Engineer: The target is a DUF1904 family protein from Fusobacterium: MPFVKISGISKEKVIEISEDLKNIIVKETETPKERIRVFYDSTVEIFDQKEVTERIMIDIQWLPRPKEMREKVSQAYFSYFEDRGYKNIRIYFEDINKEYYFVKN

The starting binder is a nanobody: ELQLVESGGGLVQAGGSLTVSCAASGRTVSSFIMGWSRQAPGKERELVAVILRSGSTYYADTVKGRFTISRDNAKNTLYLQMNSLKPEDTAMYYCAASEGDFDTWDYWGQGTQVTVSG

Predicted structure:
Amino acid sequence: MPFVKISGISKEKVIEISEDLKNIIVKETETPKERIRVFYDSTVEIFDQKEVTERIMIDIQWLPRPKEMREKVSQAYFSYFEDRGYKNIRIYFEDINKEYYFVKN
Amino acid sequence: ELQLVESGGGLVQAGGSLTVSCAASGRTVSSFIMGWSRQAPGKERELVAVILRSGSTYYADTVKGRFTISRDNAKNTLYLQMNSLKPEDTAMYYCAASEGDFDTWDYWGQGTQVTVSG
Repeated sequence: MPFVKISGISKEKVIEISEDLKNIIVKETETPKERIRVFYDSTVEIFDQKEVTERIMIDIQWLPRPKEMREKVSQAYFSYFEDRGYKNIRIYFEDINKEYYFVKN
Repeated sequence: ELQLVESGGGLVQAGGSLTVSCAASGRTVSSFIMGWSRQAPGKERELVAVILRSGSTYYADTVKGRFTISRDNAKNTLYLQMNSLKPEDTAMYYCAASEGDFDTWDYWGQGTQVTVSG
């Protein structure tokens, strides 16, 4: 169950690109698209007493996958944003520990 | 209902090669993400190779370049070719399948023992 949280761009832009972000994970991992959730993160980075407006931060939580998949998803995301004129992109993966993850539908 | 049965394990000398097989019945292996995991005595189970429905493959660092996962859809069988075997590769090898949630392995075989001497 991949959770993709992104900050440093507008909510409108996140809505616009959310399907592309999901499709990249589908391509690299074959996770069903309906299991991939994208979140707009409205937090603001502060550096040198100013708001940072040009850093895209992407946090991905998922149940553990081969290390090579994380690298491939990262490279595809880097290319996706760079092709659209964005720079200064950081991606962090966090493995979900299944023992601490509970679901009720 | 998918059933998985491993075979082909055995004793092999270090530096040798061995292929283990996983015969599937009930459903077609191409419908699943398929994988091989291994467990040595006293250790946690380790995923060593994965093949996606597309045919794309992924390997653990400890086996990359030495192990090859493949499938034969006509025989409904998954394979793990293991080359340049080391004593550290000694383990019970399990075949597994995931229906669509890569994070969850829904079906497991009973395992086949691979022992590398020397």

Where do they meet?

Analyst: All structures and outcomes here are computed, not measured, and real binding may differ. Numbering runs sequentially along each chain, with no antibody scheme.

The site centers on target residues Glu28 to Arg35 and Leu63 to Lys72. In the binder's CDR2, Leu52, Arg53 and Ser54 gather around target Glu30, while Tyr58 lies near target Pro66 and Met69. CDR3 contributes Asp101, Phe102 and Asp103, and framework Lys64 forms a salt bridge with target Glu68. This design is our first baseline.

Engineer: What does Asp101→Tyr in CDR3 do?

Analyst: Predicted binding is about the same, so the baseline stays. Aspartate forms a salt bridge with target Arg35. Tyrosine hydrogen-bonds to that arginine instead and also rests against target Pro32, which may offset the lost charge pairing.

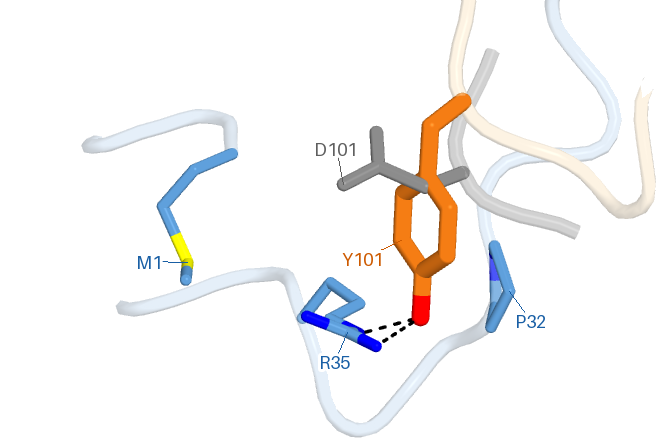
Asp101→Tyr, with the old side chain in gray, the new one in orange, and target Met1, Pro32 and Arg35 in blue. In every panel, a dashed line is a polar contact in that particular model; the text goes by what most predictions agree on, which may be fewer bonds.

Engineer: And Leu52→Glu in CDR2?

Analyst: The calculation strongly disfavors it. Leucine nestles against target Thr29, Glu30 and Met69, whereas the glutamate design has no reliable placement. A negative charge beside target Glu30 is a plausible cause, as is the loss of nonpolar packing.

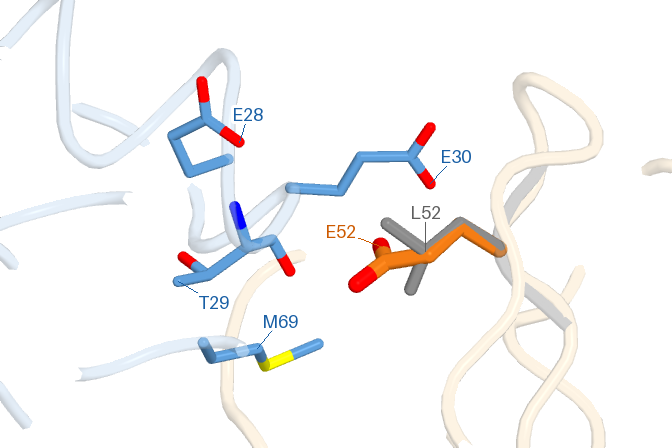
Leu52→Glu overlaid on the baseline pose, with target Thr29, Glu30 and Met69.

Engineer: What about Tyr58→Lys, also in CDR2?

Analyst: It is predicted to weaken binding greatly. Tyrosine hydrogen-bonds to the backbone of target Glu28 and lies against Pro66, Glu68, Met69 and Lys72. With lysine the complex becomes uncertain, perhaps because a flexible positive chain sits poorly near target Lys72.

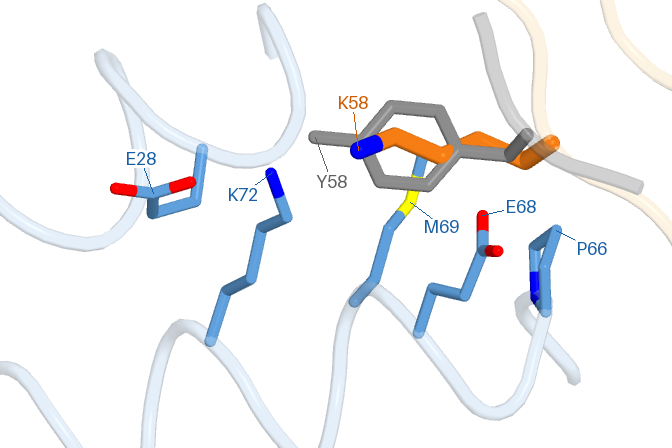
Tyr58→Lys among target Glu28, Pro66, Glu68, Met69 and Lys72.

Engineer: How does Leu52→Arg fare?

Analyst: It is heavily disfavored by the calculation. Arginine could in principle pair with target Glu30, but no dependable binding arrangement emerges. Since both charges do badly in place of leucine, repulsion alone seems an incomplete explanation.

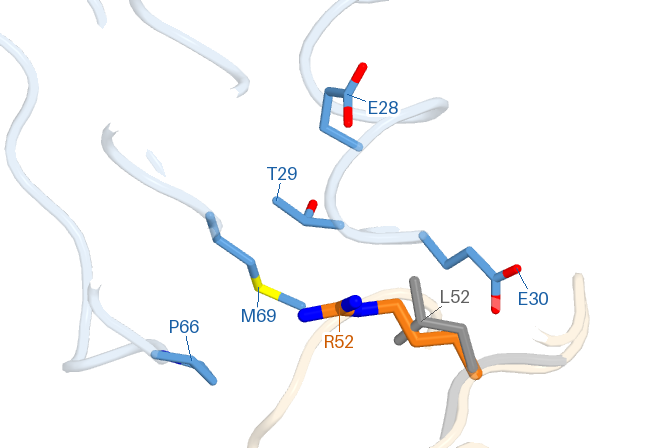
Leu52→Arg superimposed on the baseline pose, near target Thr29, Glu30, Pro66 and Met69.

Engineer: And Leu52→Val?

Analyst: This too is predicted to weaken binding sharply, and the binder's position is uncertain. Valine is nonpolar, but it is shorter and branches closer to the backbone, so it may not span target Thr29, Glu30 and Met69 as leucine does.

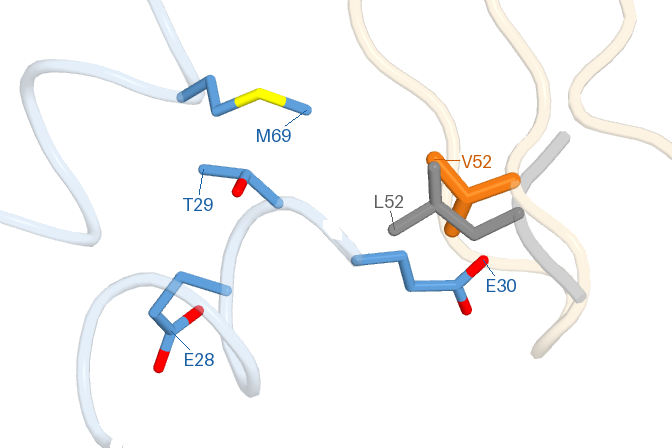
Leu52→Val beside target Glu28, Thr29, Glu30 and Met69.

Engineer: What happens with Leu52→Thr?

Analyst: The calculation disfavors it by a wide margin and offers no trustworthy contacts. Threonine has roughly valine's shape with a hydroxyl replacing one methyl, so it probably lacks both leucine's reach and some of its nonpolar surface.

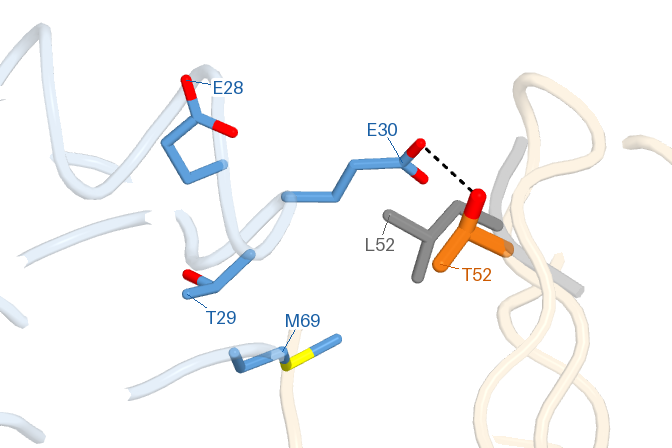
Leu52→Thr with target Glu28, Thr29, Glu30 and Met69.

Engineer: And Leu52→His?

Analyst: Predicted binding is again much weaker, with no well-defined complex. Histidine has bulk, but its flat, polar ring is presumably a poor substitute for leucine against target Met69. The starting design remains the baseline.

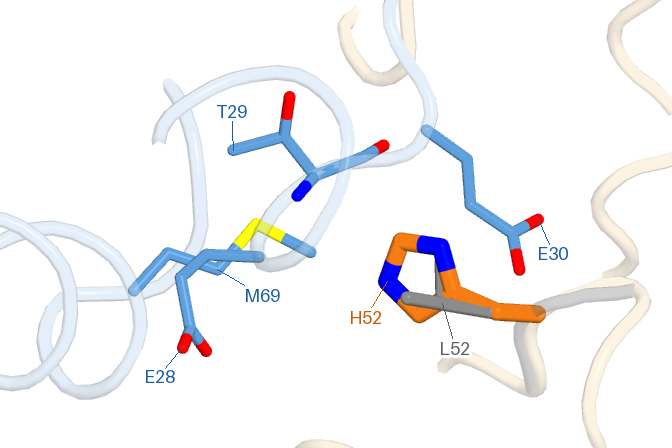
Leu52→His laid onto the baseline pose, with target Thr29, Glu30 and Met69.

Engineer: What does Tyr58→Asn do?

Analyst: It is predicted to strengthen binding and becomes the baseline. Asparagine gives up tyrosine's contacts with target Glu28 and Glu68, still packs against Pro66 and Met69, and hydrogen-bonds to Lys72 and the Met69 backbone.

Nearby, binder Leu47 and Val50 now meet target Pro66, and binder Thr57 gains a backbone hydrogen bond to target Lys72. A compact polar side chain seems to let this whole face settle closer.

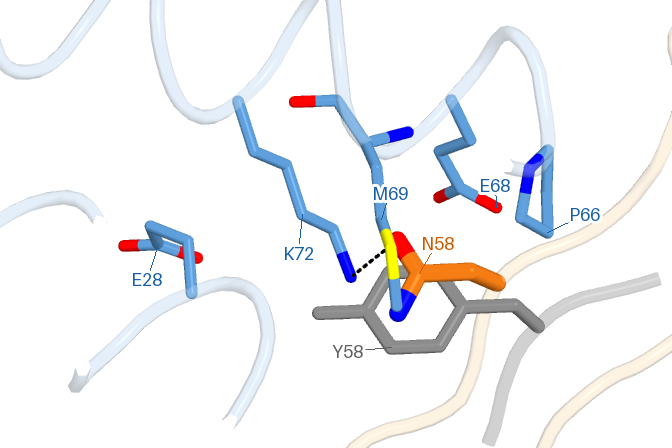
Tyr58→Asn among target Glu28, Pro66, Glu68, Met69 and Lys72.

Engineer: How about Ser56→Gln in CDR2?

Analyst: The calculation is essentially indifferent, so serine stays. Serine only grazes target Lys72, and glutamine only brushes target Lys27 and Glu28. The position appears too peripheral for the extra length to matter.

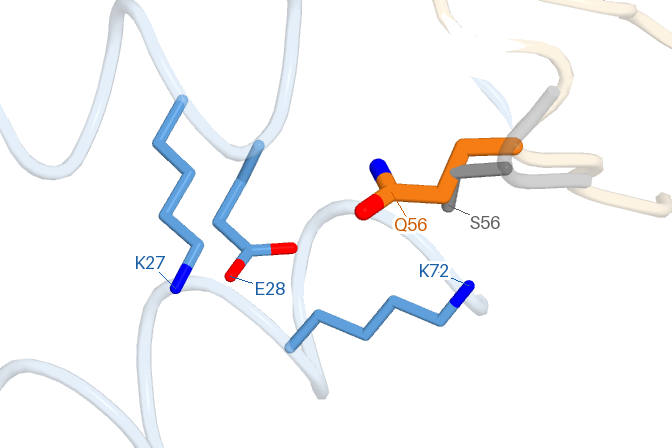
Ser56→Gln near target Lys27, Glu28 and Lys72.

Engineer: What about Leu52→Asp on this baseline?

Analyst: It is strongly disfavored by the calculation. Leucine here lies against target Thr29 and Glu30, and the aspartate design cannot be placed with confidence. It probably combines two drawbacks, short reach and a negative charge next to that glutamate.

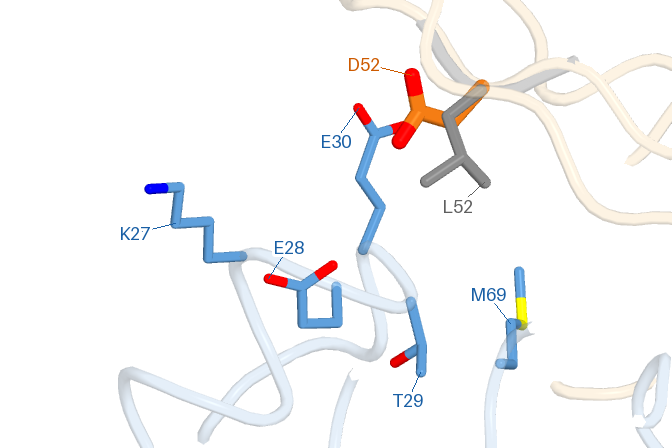
Leu52→Asp overlaid on the baseline pose, with target Glu28, Thr29, Glu30 and Met69.

Engineer: And Phe102→Met in CDR3?

Analyst: The calculation favors it, and it joins Asn58 in the baseline. Phenylalanine touches target Thr29, Arg65 and Met69, while methionine trades Thr29 for Pro66. Binder Asp103 also gains a salt bridge with target Arg65.

In exchange, binder Ser54 loses a hydrogen bond to target Glu30, and binder Asp101 no longer packs against target Arg35. On balance, a flexible nonpolar chain may follow this surface better than a rigid ring.

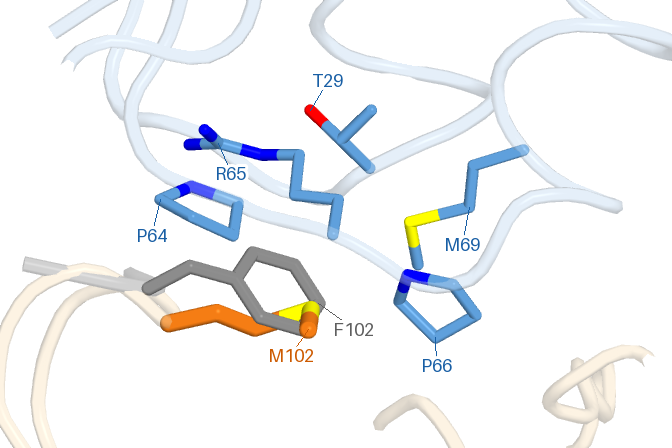
Phe102→Met with target Thr29, Arg65, Pro66 and Met69.

Engineer: What do Gly100→Leu and Thr104→Glu do together in CDR3?

Analyst: The pair is predicted to strengthen binding, and both enter the baseline. Glycine skims target Glu30, and leucine adds only glancing contact with Pro32 and Arg35. Threonine has no consistent partner, while glutamate just reaches target Lys98.

The binder also recovers the Ser54 hydrogen bond and the Asp101 packing. The slight direct contacts explain little, so the edits may act by shaping the loop. Neither can be credited alone.

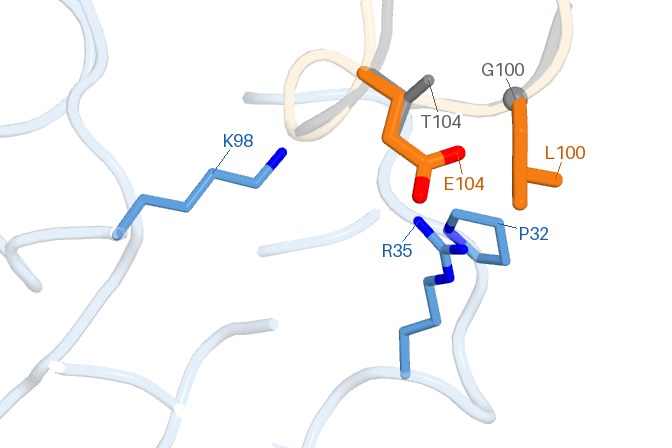
Gly100→Leu and Thr104→Glu with target Pro32, Arg35 and Lys98.

Engineer: How does Asn58→Phe fare?

Analyst: It is predicted to weaken binding, so asparagine stays. The ring covers target Pro66, Glu68, Met69 and Lys72 but cannot make asparagine's hydrogen bond to Lys72. Binder Thr57 also loses its bond to that lysine, and binder Asp61 its packing against target Lys67. The added surface apparently does not repay those losses.

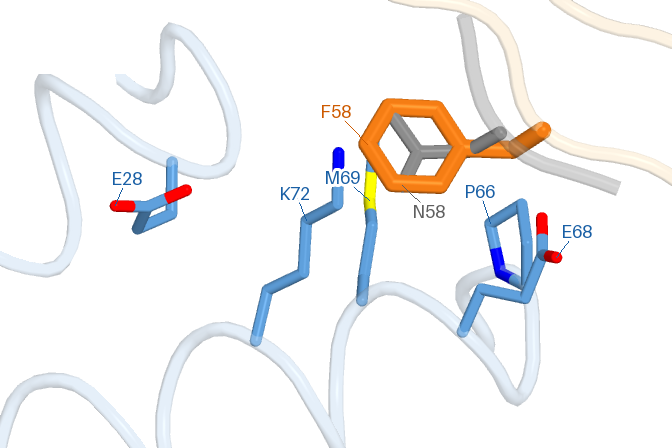
Asn58→Phe among target Pro66, Glu68, Met69 and Lys72.

Engineer: And Asn58→Tyr with Leu100→Gly?

Analyst: The calculation strongly disfavors this design. Tyrosine hydrogen-bonds to target Glu28, but the bonds from binder positions 57 and 58 to target Lys72 disappear, as does binder Lys64's packing against target Glu68. Glycine loses leucine's faint contact with target Arg35, while binder Asp101 gains a salt bridge to target Arg65.

The result fits the earlier preference for asparagine, though the cost cannot be divided between the edits. Neither is kept.

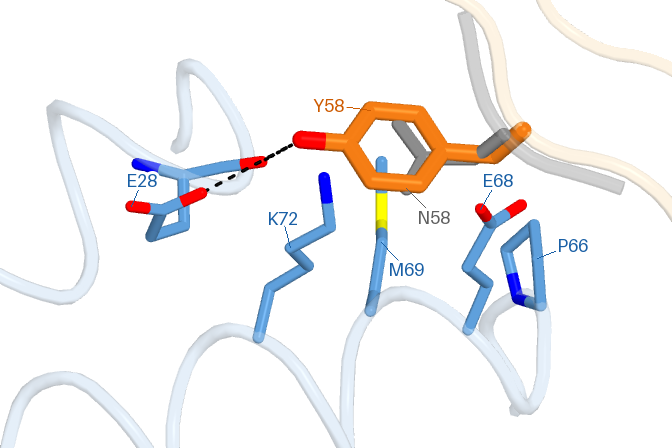
Asn58→Tyr with target Glu28, Pro66, Glu68, Met69 and Lys72.

Engineer: What does Met102→Trp do?

Analyst: It is disfavored by the calculation, so methionine remains. Tryptophan retains contact with target Arg65, Pro66 and Met69 and adds a hydrogen bond to the Thr29 backbone, while binder Val50 gains contact with target Pro66. However, binder Asp103 loses its salt bridge to target Arg65. That bridge is also absent with phenylalanine, suggesting that rings here interfere with it.

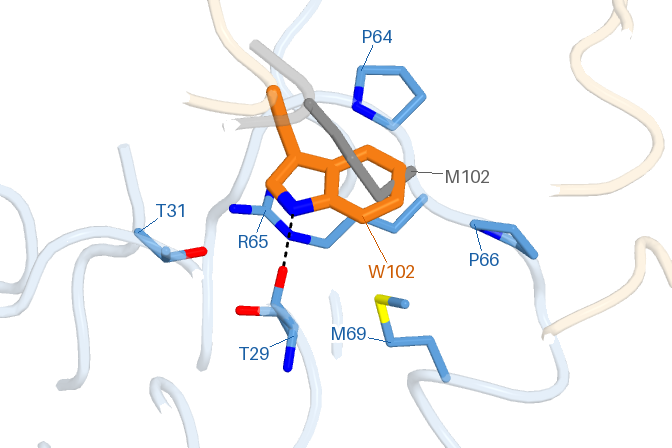
Met102→Trp beside target Thr29, Arg65, Pro66 and Met69.

Engineer: What about Asn58→Arg with Asp103→Leu?

Analyst: Together they are predicted to weaken binding greatly, and both are dropped. No credible pose remains to inspect. Arginine would put a positive charge by target Lys72, asparagine's partner. Binder Asp103 touches target Leu63, hydrogen-bonds to the Met1 backbone and pairs with Arg65, and a leucine side chain can supply neither polar link. Either edit, or both, could be responsible.

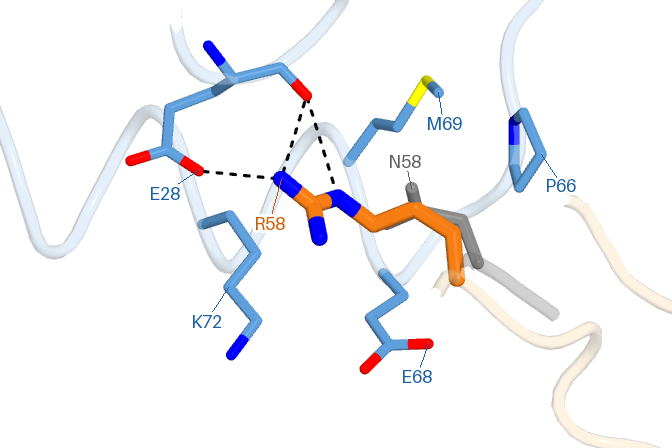
Asn58→Arg among target Glu28, Pro66, Glu68, Met69 and Lys72.

Engineer: And Asp101→Trp?

Analyst: The calculation disfavors it, so aspartate stays. Both residues rest against target Thr31, Pro32 and Arg35. Tryptophan adds target Met1, and binder Val50 meets target Pro66, but the salt bridge to Arg35 is gone. Tyrosine, tolerated in the starting design, still hydrogen-bonds to that arginine, so some polar link to it may be what matters.

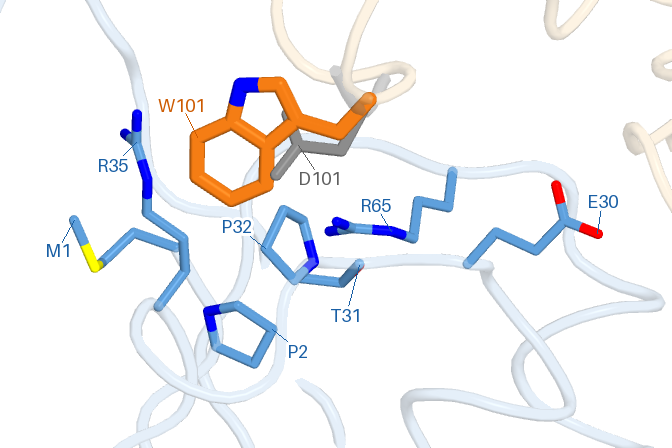
Asp101→Trp with target Met1, Thr31, Pro32 and Arg35.

Engineer: How does Ser98→Ala in the binder's CDR3 fare?

Analyst: Predicted binding is essentially unchanged, and the baseline stands. Neither residue makes lasting contact with the target, and the hydroxyl appears dispensable.

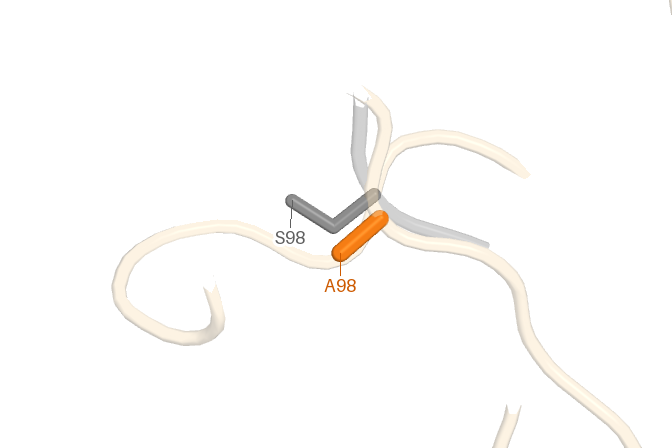
Ser98→Ala, with no target residue close enough to be drawn.

Engineer: Which design comes out best overall?

Analyst: The one carrying Tyr58→Asn, Gly100→Leu, Phe102→Met and Thr104→Glu, which the calculation strongly favors over the start and models with a confident interface: ELQLVESGGGLVQAGGSLTVSCAASGRTVSSFIMGWSRQAPGKERELVAVILRSGSTNYADTVKGRFTISRDNAKNTLYLQMNSLKPEDTAMYYCAASELDMDEWDYWGQGTQVTVSG

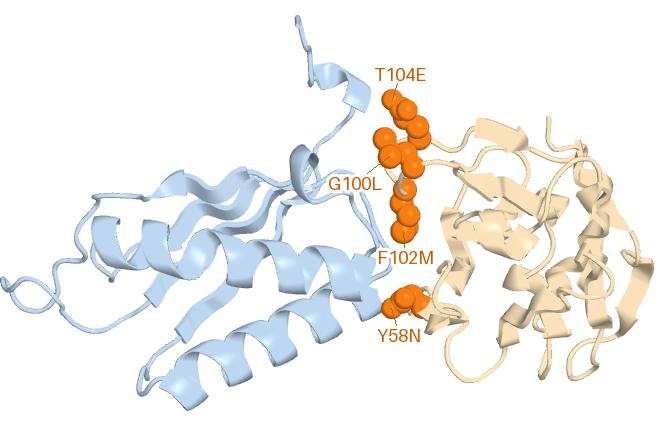
The final complex, with the target in pale blue, the binder in pale orange, and side chains that differ from the start as orange spheres.

Engineer: So what does this target want from a binder?

Analyst: In CDR2, the predictions favor leucine at 52 against target Thr29, Glu30 and Met69, and a compact, neutral asparagine at 58 that hydrogen-bonds to target Lys72. Binder Arg53 and Ser54 hold target Glu30, and framework Asp61 and Lys64 pair with target Lys67 and Glu68, though no edit tests those positions.

In CDR3, they favor a polar partner for target Arg35 at 101 and a flexible, nonpolar methionine at 102. Aspartate at 103 appears useful for pairing with target Arg65, but is never edited alone. Binder Leu100 and Glu104 are supported only as a pair.

The predictions argue against charged, shorter or polar replacements at 52, aromatic or positive side chains at 58, tryptophan at 101 and bulky rings at 102. Extra packing tends not to be favored when it costs a polar link to target Arg35, Arg65 or Lys72.